# A helical minibinder against a Streptomyces DUF4145 protein

A helical phenylalanine, contacted by side chains from two binder helices, marks the site studied here on a DUF4145 domain-containing protein from Streptomyces.

Target sequence: MSDTSRVRTTFPLVCPHCEKPTLATVTSEARGGGVNEPLYLLELAECGNCFDPFLLIEENYGDEWDGDPLVIWPKQQRPLSLNVPEALRREHEEARQCFSSKTYTATAVMVRRTLEGVCLDQGMASSGGRPTPLFKMLEQMKDEGKIDGQLFEWAQELRVLGNQGAHFTGTSVSREDAADGLALAEALLDYLYVFSAQFTAFKARRAKAKEDGQDSSSD

Starting 67-residue minibinder: SRRRRKRKKKMWKLGRKALVNMDFSLLEKMLEELDDVDDEEELEELEGILMMAMRRLMRLIRRFMGR

Predicted complex (target, then binder):
Amino acid sequence: MSDTSRVRTTFPLVCPHCEKPTLATVTSEARGGGVNEPLYLLELAECGNCFDPFLLIEENYGDEWDGDPLVIWPKQQRPLSLNVPEALRREHEEARQCFSSKTYTATAVMVRRTLEGVCLDQGMASSGGRPTPLFKMLEQMKDEGKIDGQLFEWAQELRVLGNQGAHFTGTSVSREDAADGLALAEALLDYLYVFSAQFTAFKARRAKAKEDGQDSSSD
Amino acid sequence: SRRRRKRKKKMWKLGRKALVNMDFSLLEKMLEELDDVDDEEELEELEGILMMAMRRLMRLIRRFMGR
Repeated sequence: MSDTSRVRTTFPLVCPHCEKPTLATVTSEARGGGVNEPLYLLELAECGNCFDPFLLIEENYGDEWDGDPLVIWPKQQRPLSLNVPEALRREHEEARQCFSSKTYTATAVMVRRTLEGVCLDQGMASSGGRPTPLFKMLEQMKDEGKIDGQLFEWAQELRVLGNQGAHFTGTSVSREDAADGLALAEALLDYLYVFSAQFTAFKARRAKAKEDGQDSSSD
Repeated sequence: SRRRRKRKKKMWKLGRKALVNMDFSLLEKMLEELDDVDDEEELEELEGILMMAMRRLMRLIRRFMGR
């Protein structure tokens, strides 16, 4: 069998359904990718313990398929980074519990509470004795450069979702809206507390390196 | 080289994981991989993989919001 044709049929991994170590067995496969990205192999697999199916992806970077597949379905809950403040991690865990209990309106309310916590942690505390409304705190974060226009739009969508949950309007929060709210909240937390500062520092270092190189060679 | 290929594989894999999980913390791990890269040509190549992953993730989130 050629190197480009080699496919493992079993993988040791933690099952995404039963959460136990298992030997997953691949039952079918499909191929894709290649142009401007690695070739990939999509694999339908079965847990050796609970026998439920799940999807894996492997990639080929020129020589052979890697032996370290990634579960792409079902989506697994992931721990938030420890760089996210503990109080915010607790708030978000409560939102997750609401969602797993199928209480989607409560999920939306808890997501809004997490967003308020982010603003307060970032120093958008009230002045003048009255609480600053969440939408004003978000504007302040944007004006101070702590979030950009895209992230501001994310946060406003989370605020609107939470407002729908906070008032009896005859409108319920759907499962899909609650799931979207959780995913956006997680993305916002990871961006703000884990990624953005290091990315900004990296871009500054790269810009300085290019500026120095251009000054020494040609400009 | 073998180390250059391993690093490139890790970068692509982290980018795939970040997209699958909507996980910006994995983009940070990609940034960490760039800290040990001395060769400017390799660094530009790996930076390109990071930027592609970041653009794809931001586009996915915009599609979320457009619903």

That phenylalanine, F195, belongs to an aromatic target surface that includes W154, Y191, F199 and F202. The binder's second and third helices cover this surface, while its first lies against strands and acidic loops. All structures are computed, and each reported change in binding comes from a model's scoring of the interface, not from measurement.

## The acidic loop and the W154 surface

The first variant carries K13R in binder helix 1, where lysine forms salt bridges with target D66 and D68 and a hydrogen bond to the D68 backbone. Predicted binding is unchanged. Arginine makes the same polar contacts, suggesting that either positive side chain suits this loop. The starting design remains the current lead.

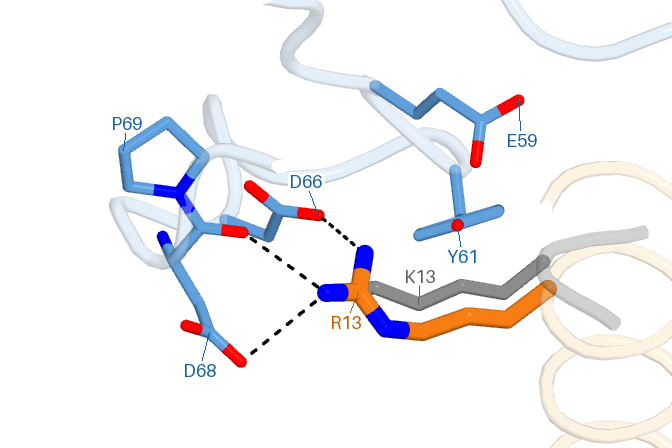
K13R near target D66 and D68, with the old side chain in gray, the new one in orange and target residues in blue. Dashes in these pictures mark polar contacts in a single prediction; only those that persist from model to model count as bonds in the text.

M65L replaces a helix 3 methionine that rests against target E153 and W154. The predicted effect is neutral, and the swap is not kept. Leucine retains both neighbors and adds target E157, so it appears to be an equivalent nonpolar cover.

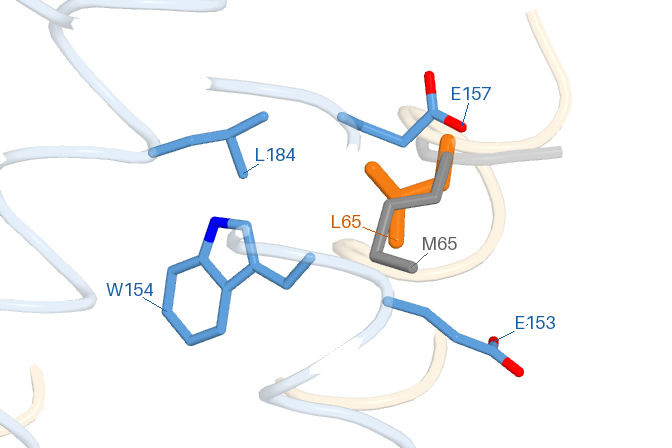
M65L beside target E153, W154 and E157.

On the same helix, M58V alters a residue touching target Q150 and W154. Predicted binding is sharply reduced. Valine reaches only Q150, and binder E28 loses contact with target F195. Shorter reach may contribute, as may the poor fit of a beta-branched residue in a helix.

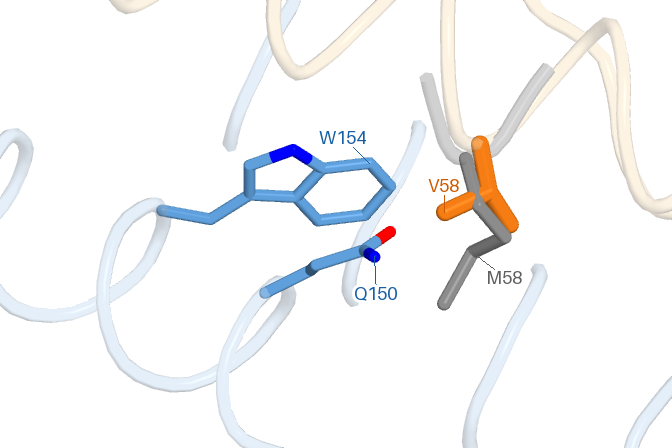
M58V with target Q150 and W154.

## The binder loop and helix 2

The next variant pairs D23E with E44D. Binder D23, in the loop before helix 2, forms a salt bridge with target R78 and lies near the like-charged D190, while E44 in helix 3 only grazes target R206. The variant is far inferior by the score. The binder adopts a different pose, with E23 against target Y191, its R78 bridge gone, and D44 lacking any stable contact. Disruption of the loop is a plausible cause, but neither swap is tested alone.

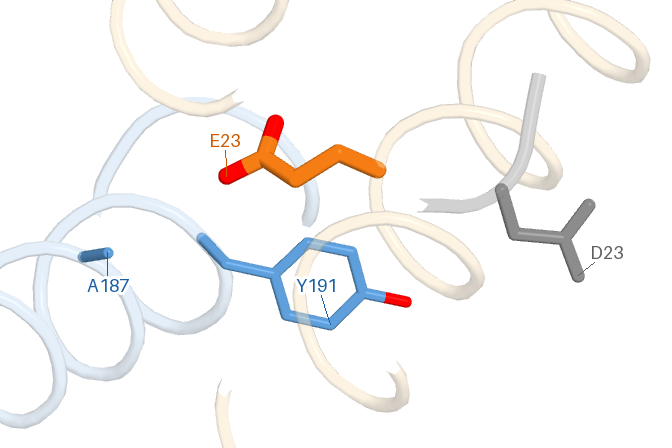
D23E near target A187 and Y191, with the old binder superimposed on the new pose.

E28Q and I61R together change a helix 2 residue lying against target V194, F195 and Q198 and a helix 3 residue touching target W154. The predicted effect is strongly negative. The model cannot place the binder reliably, so there are no new contacts to interpret. Burying arginine's charge near W154 could be costly, although the glutamine may also contribute.

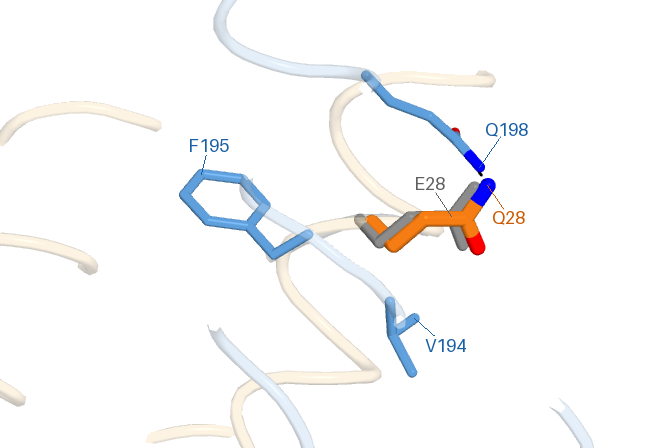
E28Q with target V194, F195 and Q198.

K13R returns at the acidic loop, now with E28A, which shortens the glutamate facing target V194, F195 and Q198. Predicted binding is improved, and this variant becomes the current lead. R13 keeps the loop's salt bridges, A28 still touches V194 and F195, and the backbone of binder M58 gains a hydrogen bond to target Q150. Because K13R alone is neutral, E28A probably drives the gain. Alanine favors helices and removes a charge from a nonpolar patch.

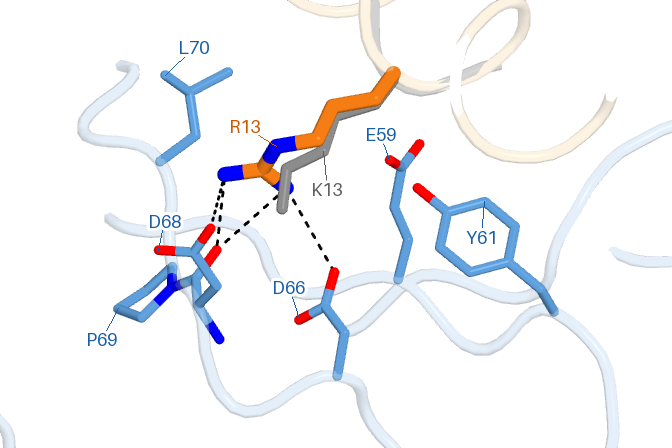
K13R, from the variant with E28A, beside target Y61, D66 and D68.

R13K restores lysine opposite target D66 and D68, while L34A trims a helix 2 leucine that contacts target F202. The score is level with the current lead, which stays in place. K13 holds both salt bridges and touches target Y61, while A34 scarcely reaches F202, suggesting that this leucine is dispensable. Binder M58 also loses contact with W154, so that loss alone is unlikely to explain the M58V result.

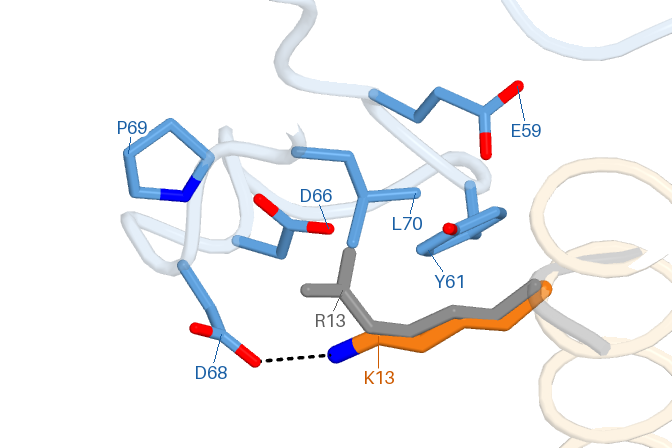
R13K among target Y61, D66 and D68.

M22F and L43E come next. In the binder loop, M22 touches target A183 and hydrogen-bonds through its backbone to R78; in helix 3, L43 leans on target R206. Predicted binding is reduced. F22 keeps the backbone bond but trades A183 for target K75. E43 forms a salt bridge with R206 as binder E40 loses its own, so the new charge may merely replace an existing pairing. Either swap could account for the decline.

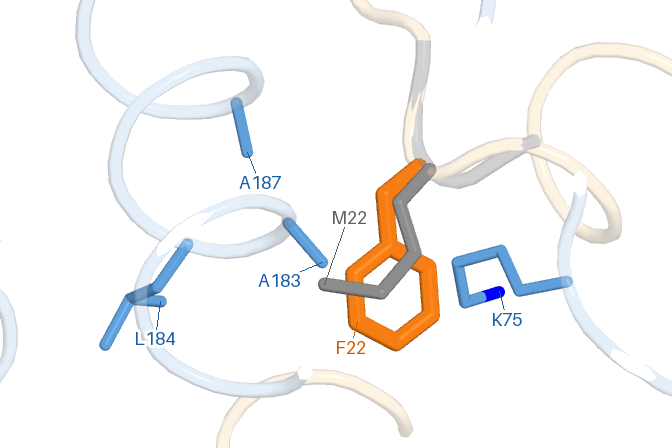
M22F with target K75, A183 and L184.

## The aromatic surface and its rim

S25T modifies a helix 2 serine touching target V194, and the accompanying L50F enlarges a helix 3 leucine that has no consistent target contact. The variant is superior by the score, and both swaps pass into the current lead. T25 adds contact with target D190, while F50 reaches F195 and F199, and binder M51 gives up F199. New ring-against-ring packing is a reasonable explanation, but its share cannot be separated from the threonine's.

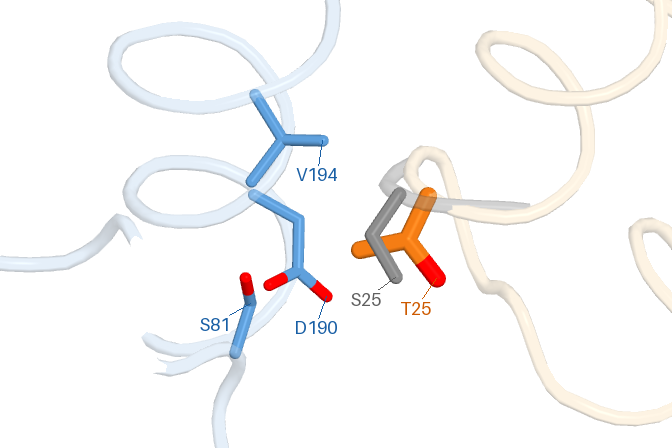
S25T near target S81, D190 and V194.

R62K swaps a helix 3 arginine that only brushes target Q150. Predicted binding is essentially the same, and arginine stays. Lysine is equally peripheral, which probably explains the indifference.

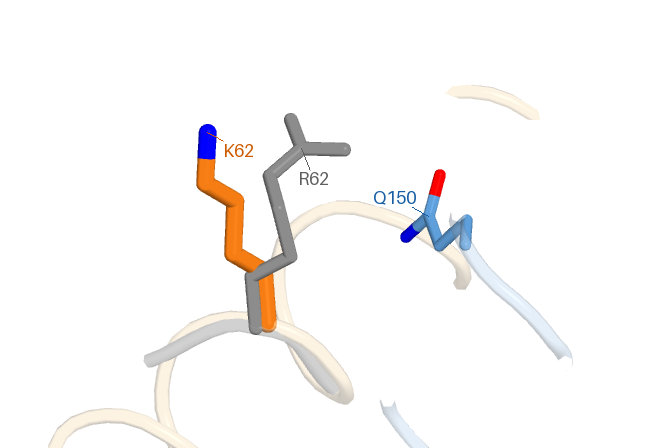
R62K beside target Q150.

M54Y replaces the helix 3 methionine lying on target F195 and F199. The predicted effect is positive, and tyrosine joins the current lead. Its partners are the same, so they alone do not explain the gain. A broad, rigid ring, one turn from binder F50, may fit the two phenylalanines better than a flexible chain does.

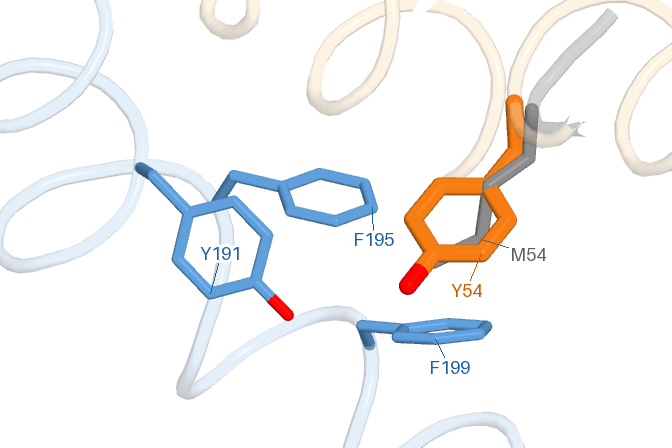
M54Y with target Y191, F195 and F199.

## The R206 flank and the outer contacts

E47F and I61L both alter helix 3. Binder E47 touches target F202 and forms a salt bridge with R206, while I61 sits against target W154 and L184. The pair is inferior by the score. F47 retains only F202, whereas L61 keeps its partners and adds target A187. The lost charge pair is the likelier cause, though leucine's different shape may matter too.

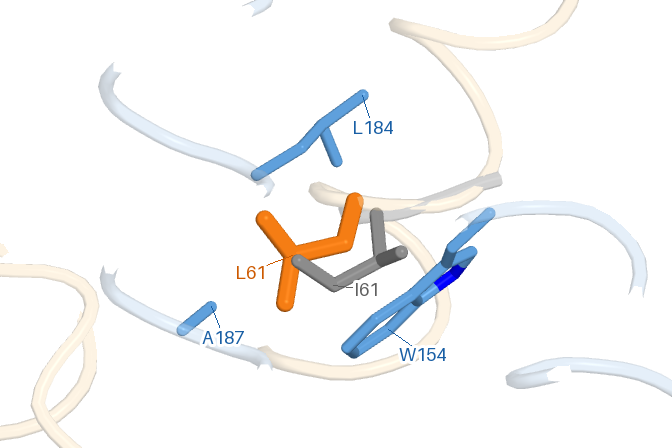
I61L against target W154, L184 and A187.

In helix 1, K17E reverses the charge of a residue resting on target L70. Predicted binding is unchanged, and the lysine is retained. Glutamate also contacts L70, suggesting that this contact depends on the side chain's carbon stem more than on its charge.

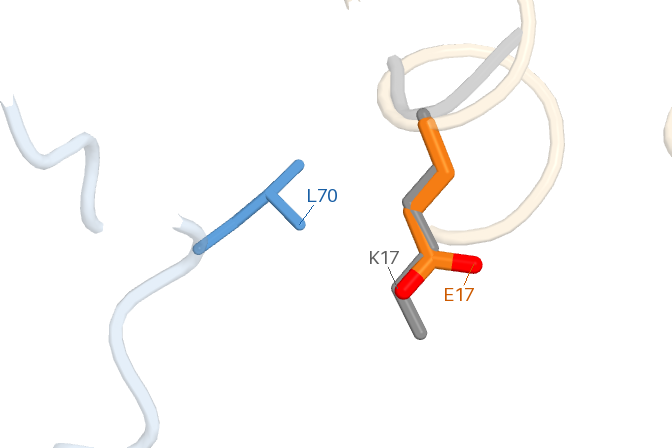
K17E next to target L70.

Another variant combines L31M, at a helix 2 leucine surrounded by target F195, Q198, F199 and F202, with E47Y, at the glutamate paired with target R206. Predicted binding is greatly reduced. Both new residues keep their neighbors, but tyrosine cannot form the salt bridge, and binder E40 and L43 also lose hold of R206. Both aromatic swaps at position 47 thus accompany a decline, which points to a role for its charge, although neither is isolated and M31 may add to the penalty.

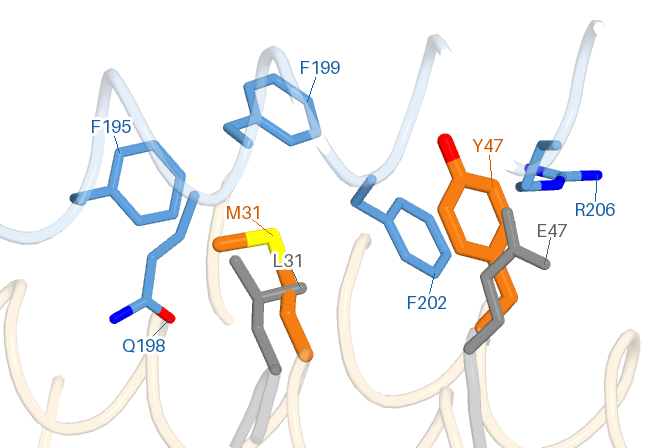
L31M and E47Y with target F195, Q198, F199, F202 and R206.

R62Y puts a ring in place of the helix 3 arginine that skims target Q150. The predicted effect is neutral, leaving the current lead as it is. Tyrosine lies against Q150 and hydrogen-bonds to its backbone, but at this rim such contacts may do little more than replace those with water.

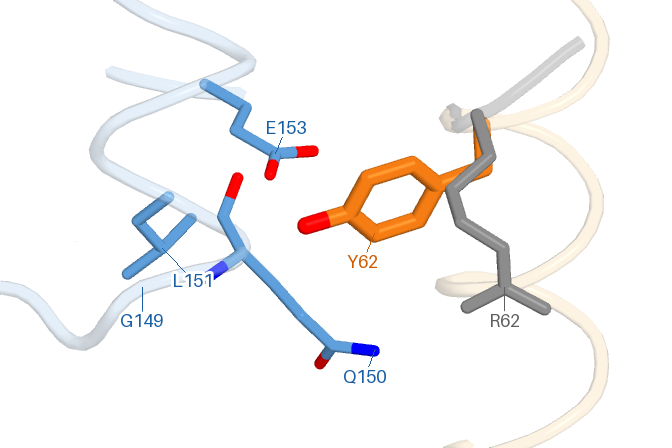
R62Y near target G149, Q150 and E153.

## The whole interface

The best design carries K13R, S25T, E28A, L50F and M54Y. It is far superior to the starting design by the score, and its interface is modelled with confidence.

Final sequence: SRRRRKRKKKMWRLGRKALVNMDFTLLAKMLEELDDVDDEEELEELEGIFMMAYRRLMRLIRRFMGR

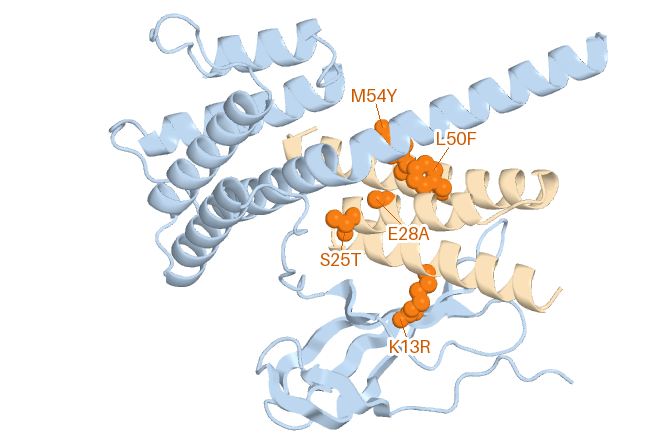
The final complex, with the target in pale blue, the binder in pale orange and the changed side chains as orange spheres.

The predictions favor a binder that covers target F195 and F199 with nonpolar and aromatic side chains. Tyrosine at binder position 54 has the most direct support, followed by a small, uncharged alanine at 28, while F50 and T25 are supported only as a pair. Binder F24, L27 and L31 complete this core, though none is varied alone. Around target W154 and Q150, the favored binder residues are methionine at 58, isoleucine at 61, and methionine or leucine at 65.

Around that core, the modelled interface pairs opposite charges: arginine or lysine at binder position 13 for target D66 and D68, aspartate at 23 for target R78, and glutamates at 40 and 47 for target R206. Binder positions 17 and 62 tolerate the swaps tried. The predictions argue against valine at 58 and, less certainly because the swaps come in pairs, against arginine at 61, an aromatic ring at 47, or larger residues at loop positions 22 and 23.